# Antibody variants against a halobacterial output domain

The target was a halobacterial output domain-containing protein from Natrialbaceae, possibly represented here by a single domain.

Target sequence: MTNTDPRSPAERMDSFAAEVDTLDGAAATSHDREVSVTVVEKESNLSVDLRSVFETATRYGMVAFDGDAASNKAELHFKPADVVFDGDYDV

The binder was an antibody Fv, numbered sequentially along each of its chains, VH and VL.

Starting design: VH: QVQLVQSGAEVKKPGSSVKVSCKASGGSFNYQYISWVRQAPGQGLEYLGYIFPNADRTNYNEKFKGRVTITADKSTSTAYMELSSLRSEDTAVYYCARRGAFSASGQGPFDVWGQGTMVTVSS VL: DVVMTQSPLSLPVTLGQPASISCRSSQSVDKSLDYTDLNWFQQRPGQSPRRLIYKISNRDSGVPDRFSGSGSGTDFTLKISRVEAEDVGVYYCMQRDFKKFTFGQGTKLEIK

Folding the sequences together gives this model.
């Protein structure tokens, strides 16, 4: 699924982070080239909260490229699927 | 550049409701996170809740759950806060505020504020 | 529930002198965690609040470098190295914990 509104990669990352931050047990920080997401199990189990994060990522054209998970916590790193940042090519 | 412009001052009777508007300009409203904060005369700041318009998702301070309703109209880029069953203690300036700029440098809450709306509840 | 306690509540200062405002939280803030942070706001008389500092020590754009934030754990400080007349107002700390936002009581800064 594409997002409903074409915008710069930075605006998509910020909007993705903002929507993730509305999800239960989730927090997100937008950085220069990625969005960091933390999901901590609170009232919902972790797998339900993670599904919501990945569904949101799909709507914003974001892909996970790194992550770590524990029994009650996940830390994920997302980038725009269609964007080449400085250093991606190393030319 | 994002700006938040609020509706004008209101005088209400106890037991009634008030609906304050907050119109956003200079940004993508659907993906902005609009929060509401109030300040009684001579008092501190008190958080009420927020809306994320694209997902129509809200979160409310437990103190106000049941009396506050936050909504958005995406076609006019306007958020609303409605407070019901008004009492004299609800007399305050009501502010809307948003989350930071789209770039990574603007992270963190309440970086842009509206001008405030005075709501006076009196007999 | 988070409790934020500011001191002093009233701070009279001579022009050109330093000022220091303390904020203590009942819940620790770790700046490496993205679900909690500590922020400072200024409200000049008759105006809306303005954010000065986010994530403990980062100044917002346009905030003079005489303002600085510091601290860790539960203890935080806003410092003004040389108070100017325009600095009169009320200063608030605020802690975010996920979707919960808790303001301190405010510190009123006045010129003696």
């Amino acid at each position: 699924m594409t997002n409903t509104d074409p915008r710069s990669p930075a605006e998509r990352m910020d909007s993705f982070a903002a929507e993730v931050d509305t999800l239960d047990g989730a927090a997100a920080t937008s950085h220069d080239r990625e969005v960091s997401v933390t999901v901590v199990e609170k009232e919902s189990n972790l797998s339900v909260d993670l599904r919501s994060v990945f569904e949101t990522a799909t709507r914003y054209g974001m892909v996970a490229f790194d992550g770590d998970a524990a029994s009650n916590k996940a830390e994920l790193h997302f980038k725009p699927a269609d964007v080449v940042f400085d250093g991606d090519y190393d030319v | 550049q994002v700006q938040l412009v609020q509706s004008g001052a209101e005088v209400k009777k106890p037991g009634s409701s008030v609906k304050v508007s907050c119109k956003a300009s200079g940004g993508s409203f659907n993906y902005q996170y609009i929060s509401w904060v109030r300040q009684a005369p001579g008092q501190g700041l008190e958080y009420l809740g927020y809306i994320f318009p694209n997902a129509d998702r809200t979160n409310y301070n437990e103190k106000f759950k049941g009396r506050v309703t936050i909504t958005a109209d995406k076609s006019t880029s306007t958020a609303y806060m409605e407070l019901s069953s008004l009492r004299s203690e609800d007399t305050a300036v009501y502010y809307c505020a948003r989350r930071g700029a789209f770039s990574a440098s603007g992270q963190g809450p309440f970086d842009v504020w509206g001008q405030g709306t005075m709501v006076t509840v009196s007999s | 529930d988070v409790v934020m306690t500011q001191s002093p509540l009233s701070l009279p200062v001579t022009l050109g002198q330093p000022a220091s405002i303390s904020c203590r939280s009942s819940q620790s803030v770790d700046k490496s965690l993205d679900y909690t942070d500590l922020n400072w706001f200024q409200q000049r008389p008759g105006q809306s609040p303005r954010r000065l500092i986010y994530k403990i020590s980062n100044r917002d754009s346009g905030v003079p470098d005489r303002f600085s934030g510091s601290g860790s754990g539960t203890d935080f400080t806003l410092k003004i190295s040389r108070v100017e007349a325009e600095d009169v107002g009320v200063y608030y700390c605020m802690q975010r914990d996920f979707k919960k936002f808790t303001f301190g009581q405010g510190t009123k800064l006045e010129i003696k």

The site on the target ran from an acidic helix (Asp14 to Thr22) through a short loop into a strand (Ala26 to Ser30). It also took in a second strand bearing Thr38 and Val40, with Arg7, His31 and Tyr60 nearby. The VH loops initially lay mostly against the helix, while VL reached the helix end and the strands.

All structures and outcomes were computed, with each verdict coming from a model's assessment of the predicted interface and none from an experiment.

## The strands and the His31 loop

Mutant 1 combined VL Asp34 to Asn with VL Tyr35 to Arg, both in CDR-L1, and ranked worse than the starting design, which remained the template (the best design so far). The tyrosine had rested on target Thr38 and Val40, while the aspartate only brushed the strands. The mutant could not be placed reliably, so its contacts were unknown, and the pairing did not separate the two effects.

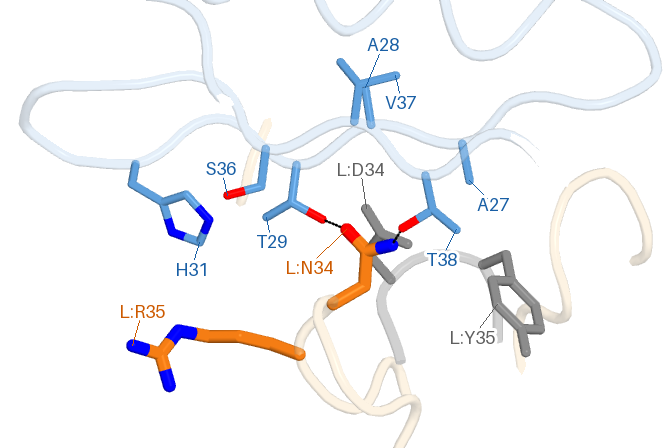
VL Asp34 to Asn and Tyr35 to Arg, with old side chains gray, new ones orange, and target residues including Ala27, Thr29 and Thr38 blue. Here and below, any dashes link polar atoms that lie close in one sampled model; the description keeps to bonds found in a majority of the models.

Mutant 2, VH Ala104 to Phe in CDR-H3, was expected to be a weaker binder. The alanine had sat against target His31. A phenyl ring may have been too bulky there, although the model gave no dependable complex in which to check this.

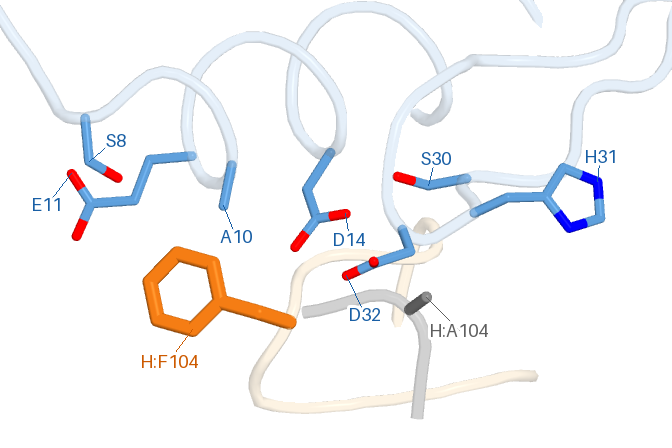
VH Ala104 to Phe, overlaid on the template's pose near target Asp14, Ser30 and His31.

Mutant 3 changed VL Tyr35 to Asn and was less likely to bind, by the model. Its position on the target was also uncertain. Both polar replacements for this tyrosine had now accompanied a decline, suggesting that target Thr38 and Val40 favored a broad ring over their methyl groups.

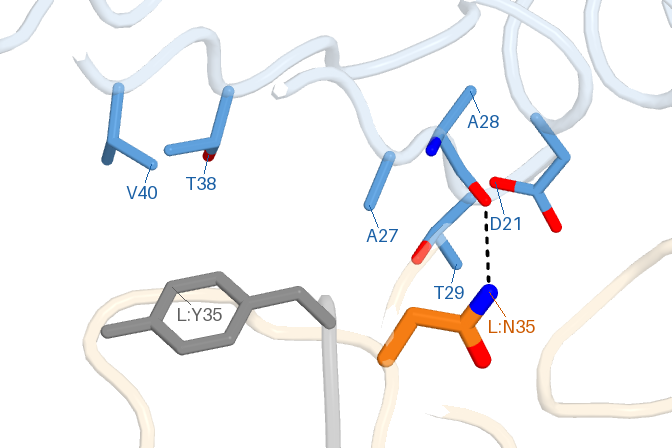
VL Tyr35 to Asn beside target Ala27, Thr38 and Val40.

## The acidic helix

Mutant 4, VH Ser103 to Arg in CDR-H3, was predicted to bind more tightly and became the template. The serine had made no consistent contact, whereas the arginine lay against target Asp14 and formed a salt bridge with it. A long, positive side chain plausibly reached an acid that serine could not. Elsewhere, VH Tyr31 gained a hydrogen bond to target Arg7, VH Tyr33 gained one to the backbone of target Asp21, and VH Phe102 settled against target Ala18.

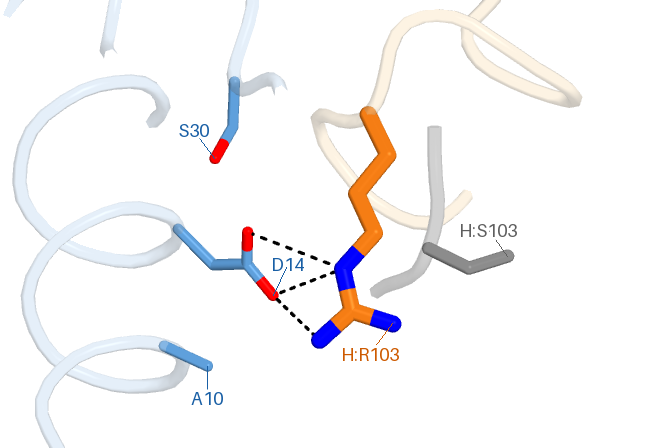
VH Ser103 to Arg near target Ala10, Asp14 and Ser30, with the earlier binder overlaid on the new pose.

Mutant 5 paired VH Ala55 to Val in CDR-H2 with VH Phe102 to Tyr in CDR-H3 and ranked better, so both mutations were carried forward. The valine met target Glu19 as alanine had, perhaps covering more of its aliphatic stem. The tyrosine kept the main-chain hydrogen bond to target Ser30 but gave up the contact with target Ala18, which VH Tyr33 picked up. Neither mutation could be credited alone.

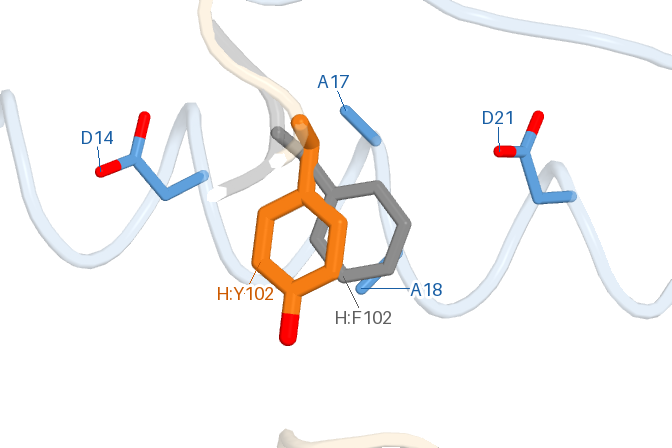
VH Phe102 to Tyr beside target Asp14, Ala17, Ala18 and Asp21.

## The helix end and adjoining strands

Mutant 6, VL Asp34 to Gly with VL Lys99 to Asn in CDR-L3, ranked far worse. In the current template, the aspartate touched target Ala27 and hydrogen-bonded to Thr29 and Ser36, while the lysine leaned on target Thr22. No trustworthy arrangement emerged for the mutant. A looser CDR-L1, the loss of a positive charge near an acidic surface, or both could have been responsible.

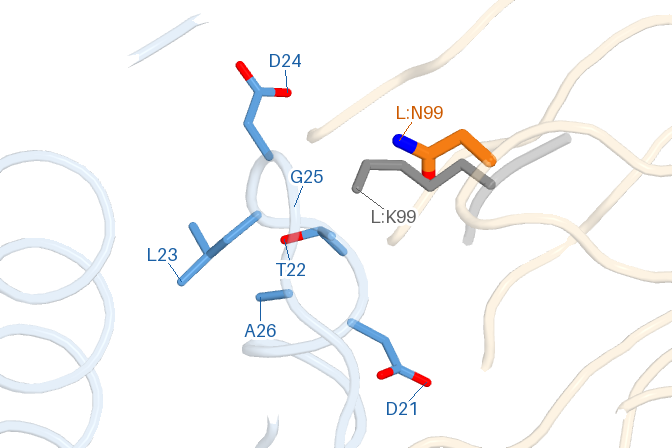
VL Lys99 to Asn, overlaid on the template's pose near target Asp21, Thr22 and Asp24.

In mutant 7, VH Tyr33 to Thr in CDR-H1 was predicted to be helpful and joined the template. The tyrosine had covered target Ala18, Asp21 and Thr22 and hydrogen-bonded to the helix backbone, yet the threonine only grazed Thr22. VH Tyr50, however, now pressed against that same target residue. Removing one ring may have let its neighbors fit the helix better, a reminder that a residue with many contacts need not be the best choice.

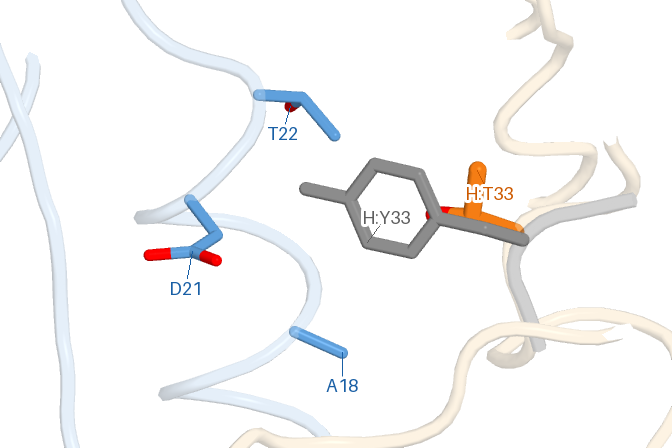
VH Tyr33 to Thr facing target Ala18, Asp21 and Thr22.

Mutant 8 carried VL Asp34 to Trp and VL Lys99 to Tyr and was predicted to bind far more weakly. The tryptophan still touched target Ala27 but lacked the aspartate's hydrogen bond, which in this template went to Thr38. The new tyrosine lay against target Asp24, where the lysine had formed a salt bridge. VL Tyr35 also lost contact with target Thr38, possibly crowded by the tryptophan. Added packing of VH Arg103 on target Asp14 and VL Arg96 on target Asp21 did not compensate.

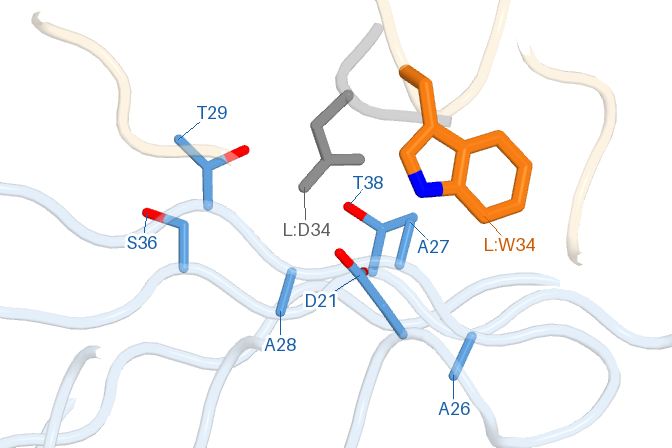
VL Asp34 to Trp beside target Ala27, Thr29, Ser36 and Thr38.

## The VH loops along the helix

Mutant 9, VH Ala101 to Ser in CDR-H3, ranked about level with the template and was not adopted. The alanine had rested on target Asp14, which the more polar serine scarcely reached. VH Tyr102 gained contact with target Ala17 and Ala18, and VL Lys99 exchanged its salt bridge to target Asp24 for a hydrogen bond to the Asp21 backbone. These shifts may have offset one another.

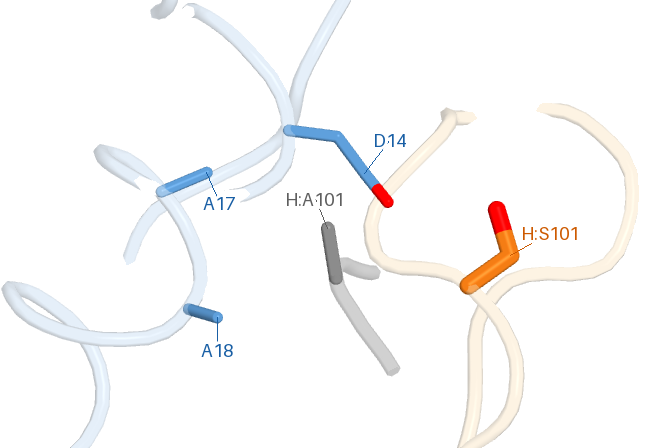
VH Ala101 to Ser near target Asp14, Ala17 and Ala18.

In mutant 10, VH Val55 to Thr was predicted to be harmless but no improvement, so valine stayed. Threonine has nearly the same branched shape and met target Glu19 likewise, suggesting that a hydroxyl mattered little here. VH Ala104 gained contact with target His31, and VH Arg57 no longer sat close to the like-charged target Arg59. Against that, VH Asn54 lost its hydrogen bond to target Tyr60, and VL Lys99 its salt bridge.

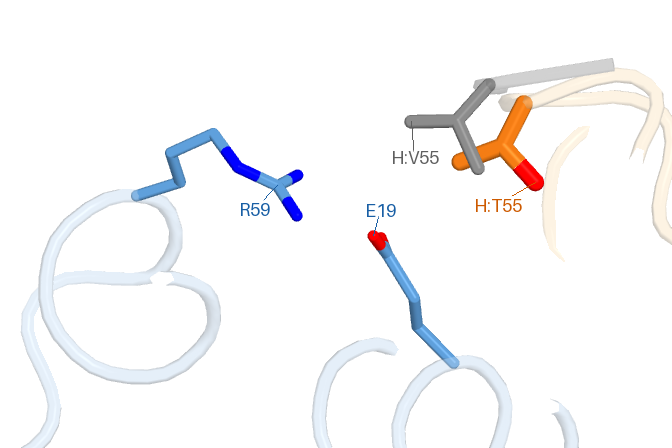
VH Val55 to Thr beside target Glu19 and Arg59.

Mutant 11, VH Arg57 to Lys in CDR-H2, was expected to be a weaker binder. Despite its closeness to target Arg59, the arginine had both hydrogen-bonded to target Thr22 and lain against it. The lysine made only a hydrogen bond to that residue's backbone, and new helix contacts from VH Tyr102 and Arg103 did not make up the difference. Since charge was conserved, arginine's reach or its flat guanidinium group probably mattered.

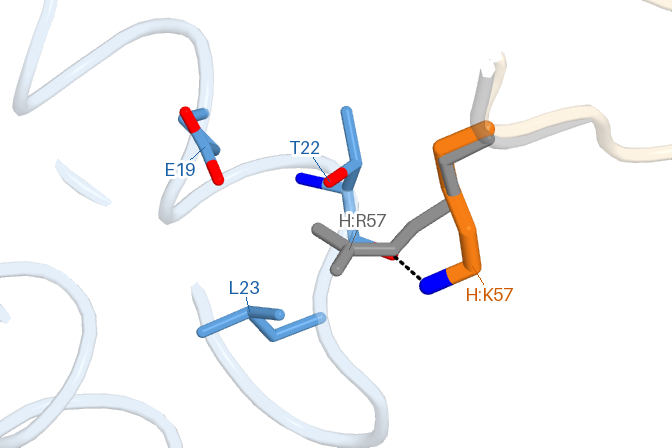
VH Arg57 to Lys near target Glu19, Thr22 and Leu23.

Mutant 12 changed VH Tyr102 to Gln and ranked about the same, leaving the template unchanged. The glutamine kept the main-chain hydrogen bond to target Ser30, lay along Thr29, and hydrogen-bonded to both Thr29 and the Ala28 backbone. These extra contacts brought no clear benefit. Phenylalanine, tyrosine and glutamine all made the Ser30 bond, so this position may have worked largely through its backbone.

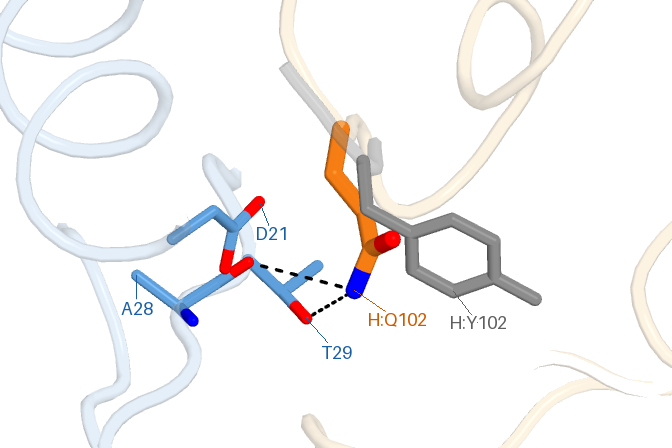
VH Tyr102 to Gln beside target Asp21, Ala28 and Thr29.

Mutant 13 combined VH Arg57 to Lys with VH Ala101 to Ser and ranked worse. The serine had no lasting contact, and VH Asn54 lost its bond to target Tyr60. This time the lysine rested on target Thr22 as well as bonding to its backbone. The single mutants pointed to lysine as the likelier cause, implying that touching Thr22 was not enough to replace arginine.

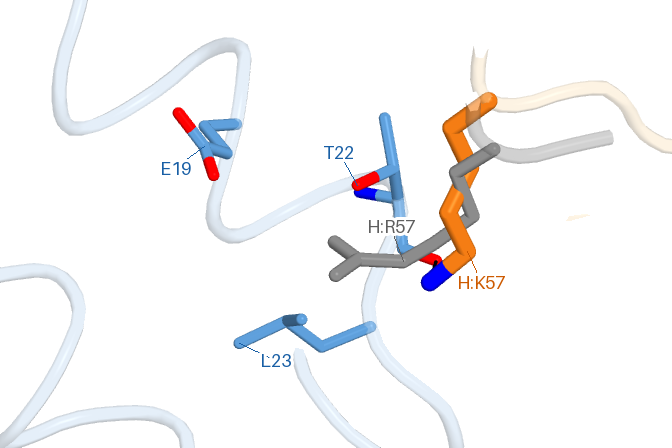
VH Arg57 to Lys in the double mutant, with target Glu19, Thr22 and Leu23.

In mutant 14, VH Arg99 to Gln in CDR-H3 was predicted to be roughly neutral and was not retained. The arginine had formed a salt bridge with target Asp21, which the glutamine only skimmed. VH Tyr31 gained a hydrogen bond to target Arg7, while VL Lys99 lost its bridge to target Asp24. The contacts did not clearly explain this tolerance, though VL Arg96 also paired with target Asp21 and may have sufficed.

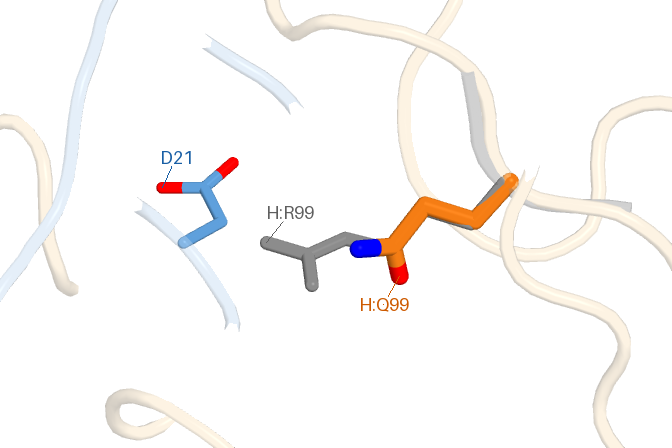
VH Arg99 to Gln facing target Asp21.

## The strand surface under CDR-L1

Mutant 15, VL Asp34 to Val, was about as likely to bind as the template, by the model, and the aspartate stayed. The valine gave up the hydrogen bond to target Thr38 but nestled against Ala27, Thr29 and Thr38, apparently an even trade. An acid was therefore not required here. That cast suspicion on the loss of VL Lys99 in mutants 6 and 8, although glycine and tryptophan could have carried costs that valine did not.

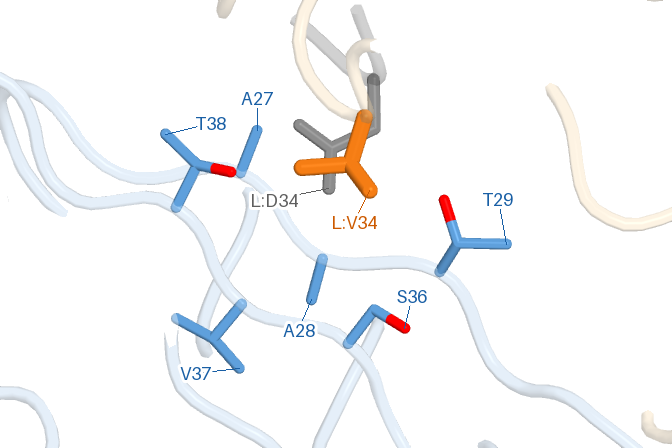
VL Asp34 to Val beside target Ala27, Thr29 and Thr38.

## The whole interface

The best design was mutant 7, which ranked far better than the start. It carried four mutations, all in VH: Tyr33 to Thr, Ala55 to Val, Phe102 to Tyr and Ser103 to Arg. Its interface was predicted with confidence.

Final design: VH: QVQLVQSGAEVKKPGSSVKVSCKASGGSFNYQTISWVRQAPGQGLEYLGYIFPNVDRTNYNEKFKGRVTITADKSTSTAYMELSSLRSEDTAVYYCARRGAYRASGQGPFDVWGQGTMVTVSS VL: DVVMTQSPLSLPVTLGQPASISCRSSQSVDKSLDYTDLNWFQQRPGQSPRRLIYKISNRDSGVPDRFSGSGSGTDFTLKISRVEAEDVGVYYCMQRDFKKFTFGQGTKLEIK

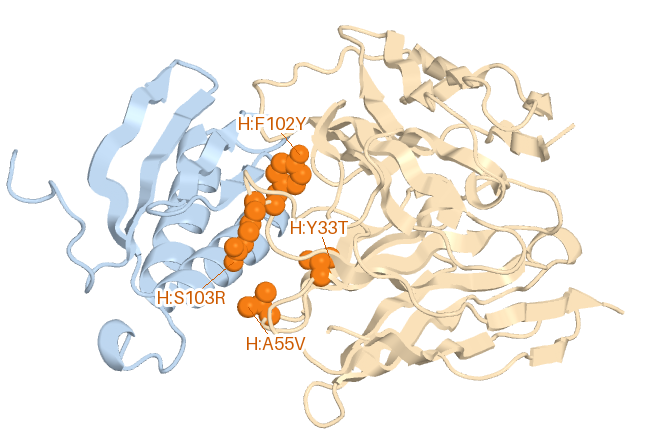
The final complex, with the target pale blue, the binder pale orange and the side chains that differ from the start as orange spheres.

The predictions favored a binder that met the target's acids with positive side chains: VH Arg103 at Asp14, VL Arg96 and VH Arg99 at Asp21, and VL Lys99 near Asp24. These were not equally important. Arginine at VH 103 helped on its own, VH 99 accepted glutamine, and the Asp24 bridge could disappear without evident cost while the lysine remained.

Along the helix, the model preferred arginine at VH 57 and the smaller threonine over tyrosine at VH 33, with the VH Tyr50 and Phe52 rings against target Thr22. Valine or threonine suited VH 55, beside the hydrogen bond from VH Asn54 to target Glu19. On the strands, the favored design covered target Val40 with aromatic VL Tyr35 and Phe98 and bonded to target Ser30 through the backbone of VH 102 and 104. There was room for glutamine at VH 102, serine at VH 101 and valine at VL 34.

The predictions argued against a bulky ring at VH 104, lysine at VH 57, and trading the VL Tyr35 ring for a polar side chain. They weighed most heavily against replacing VL Asp34 and Lys99 together.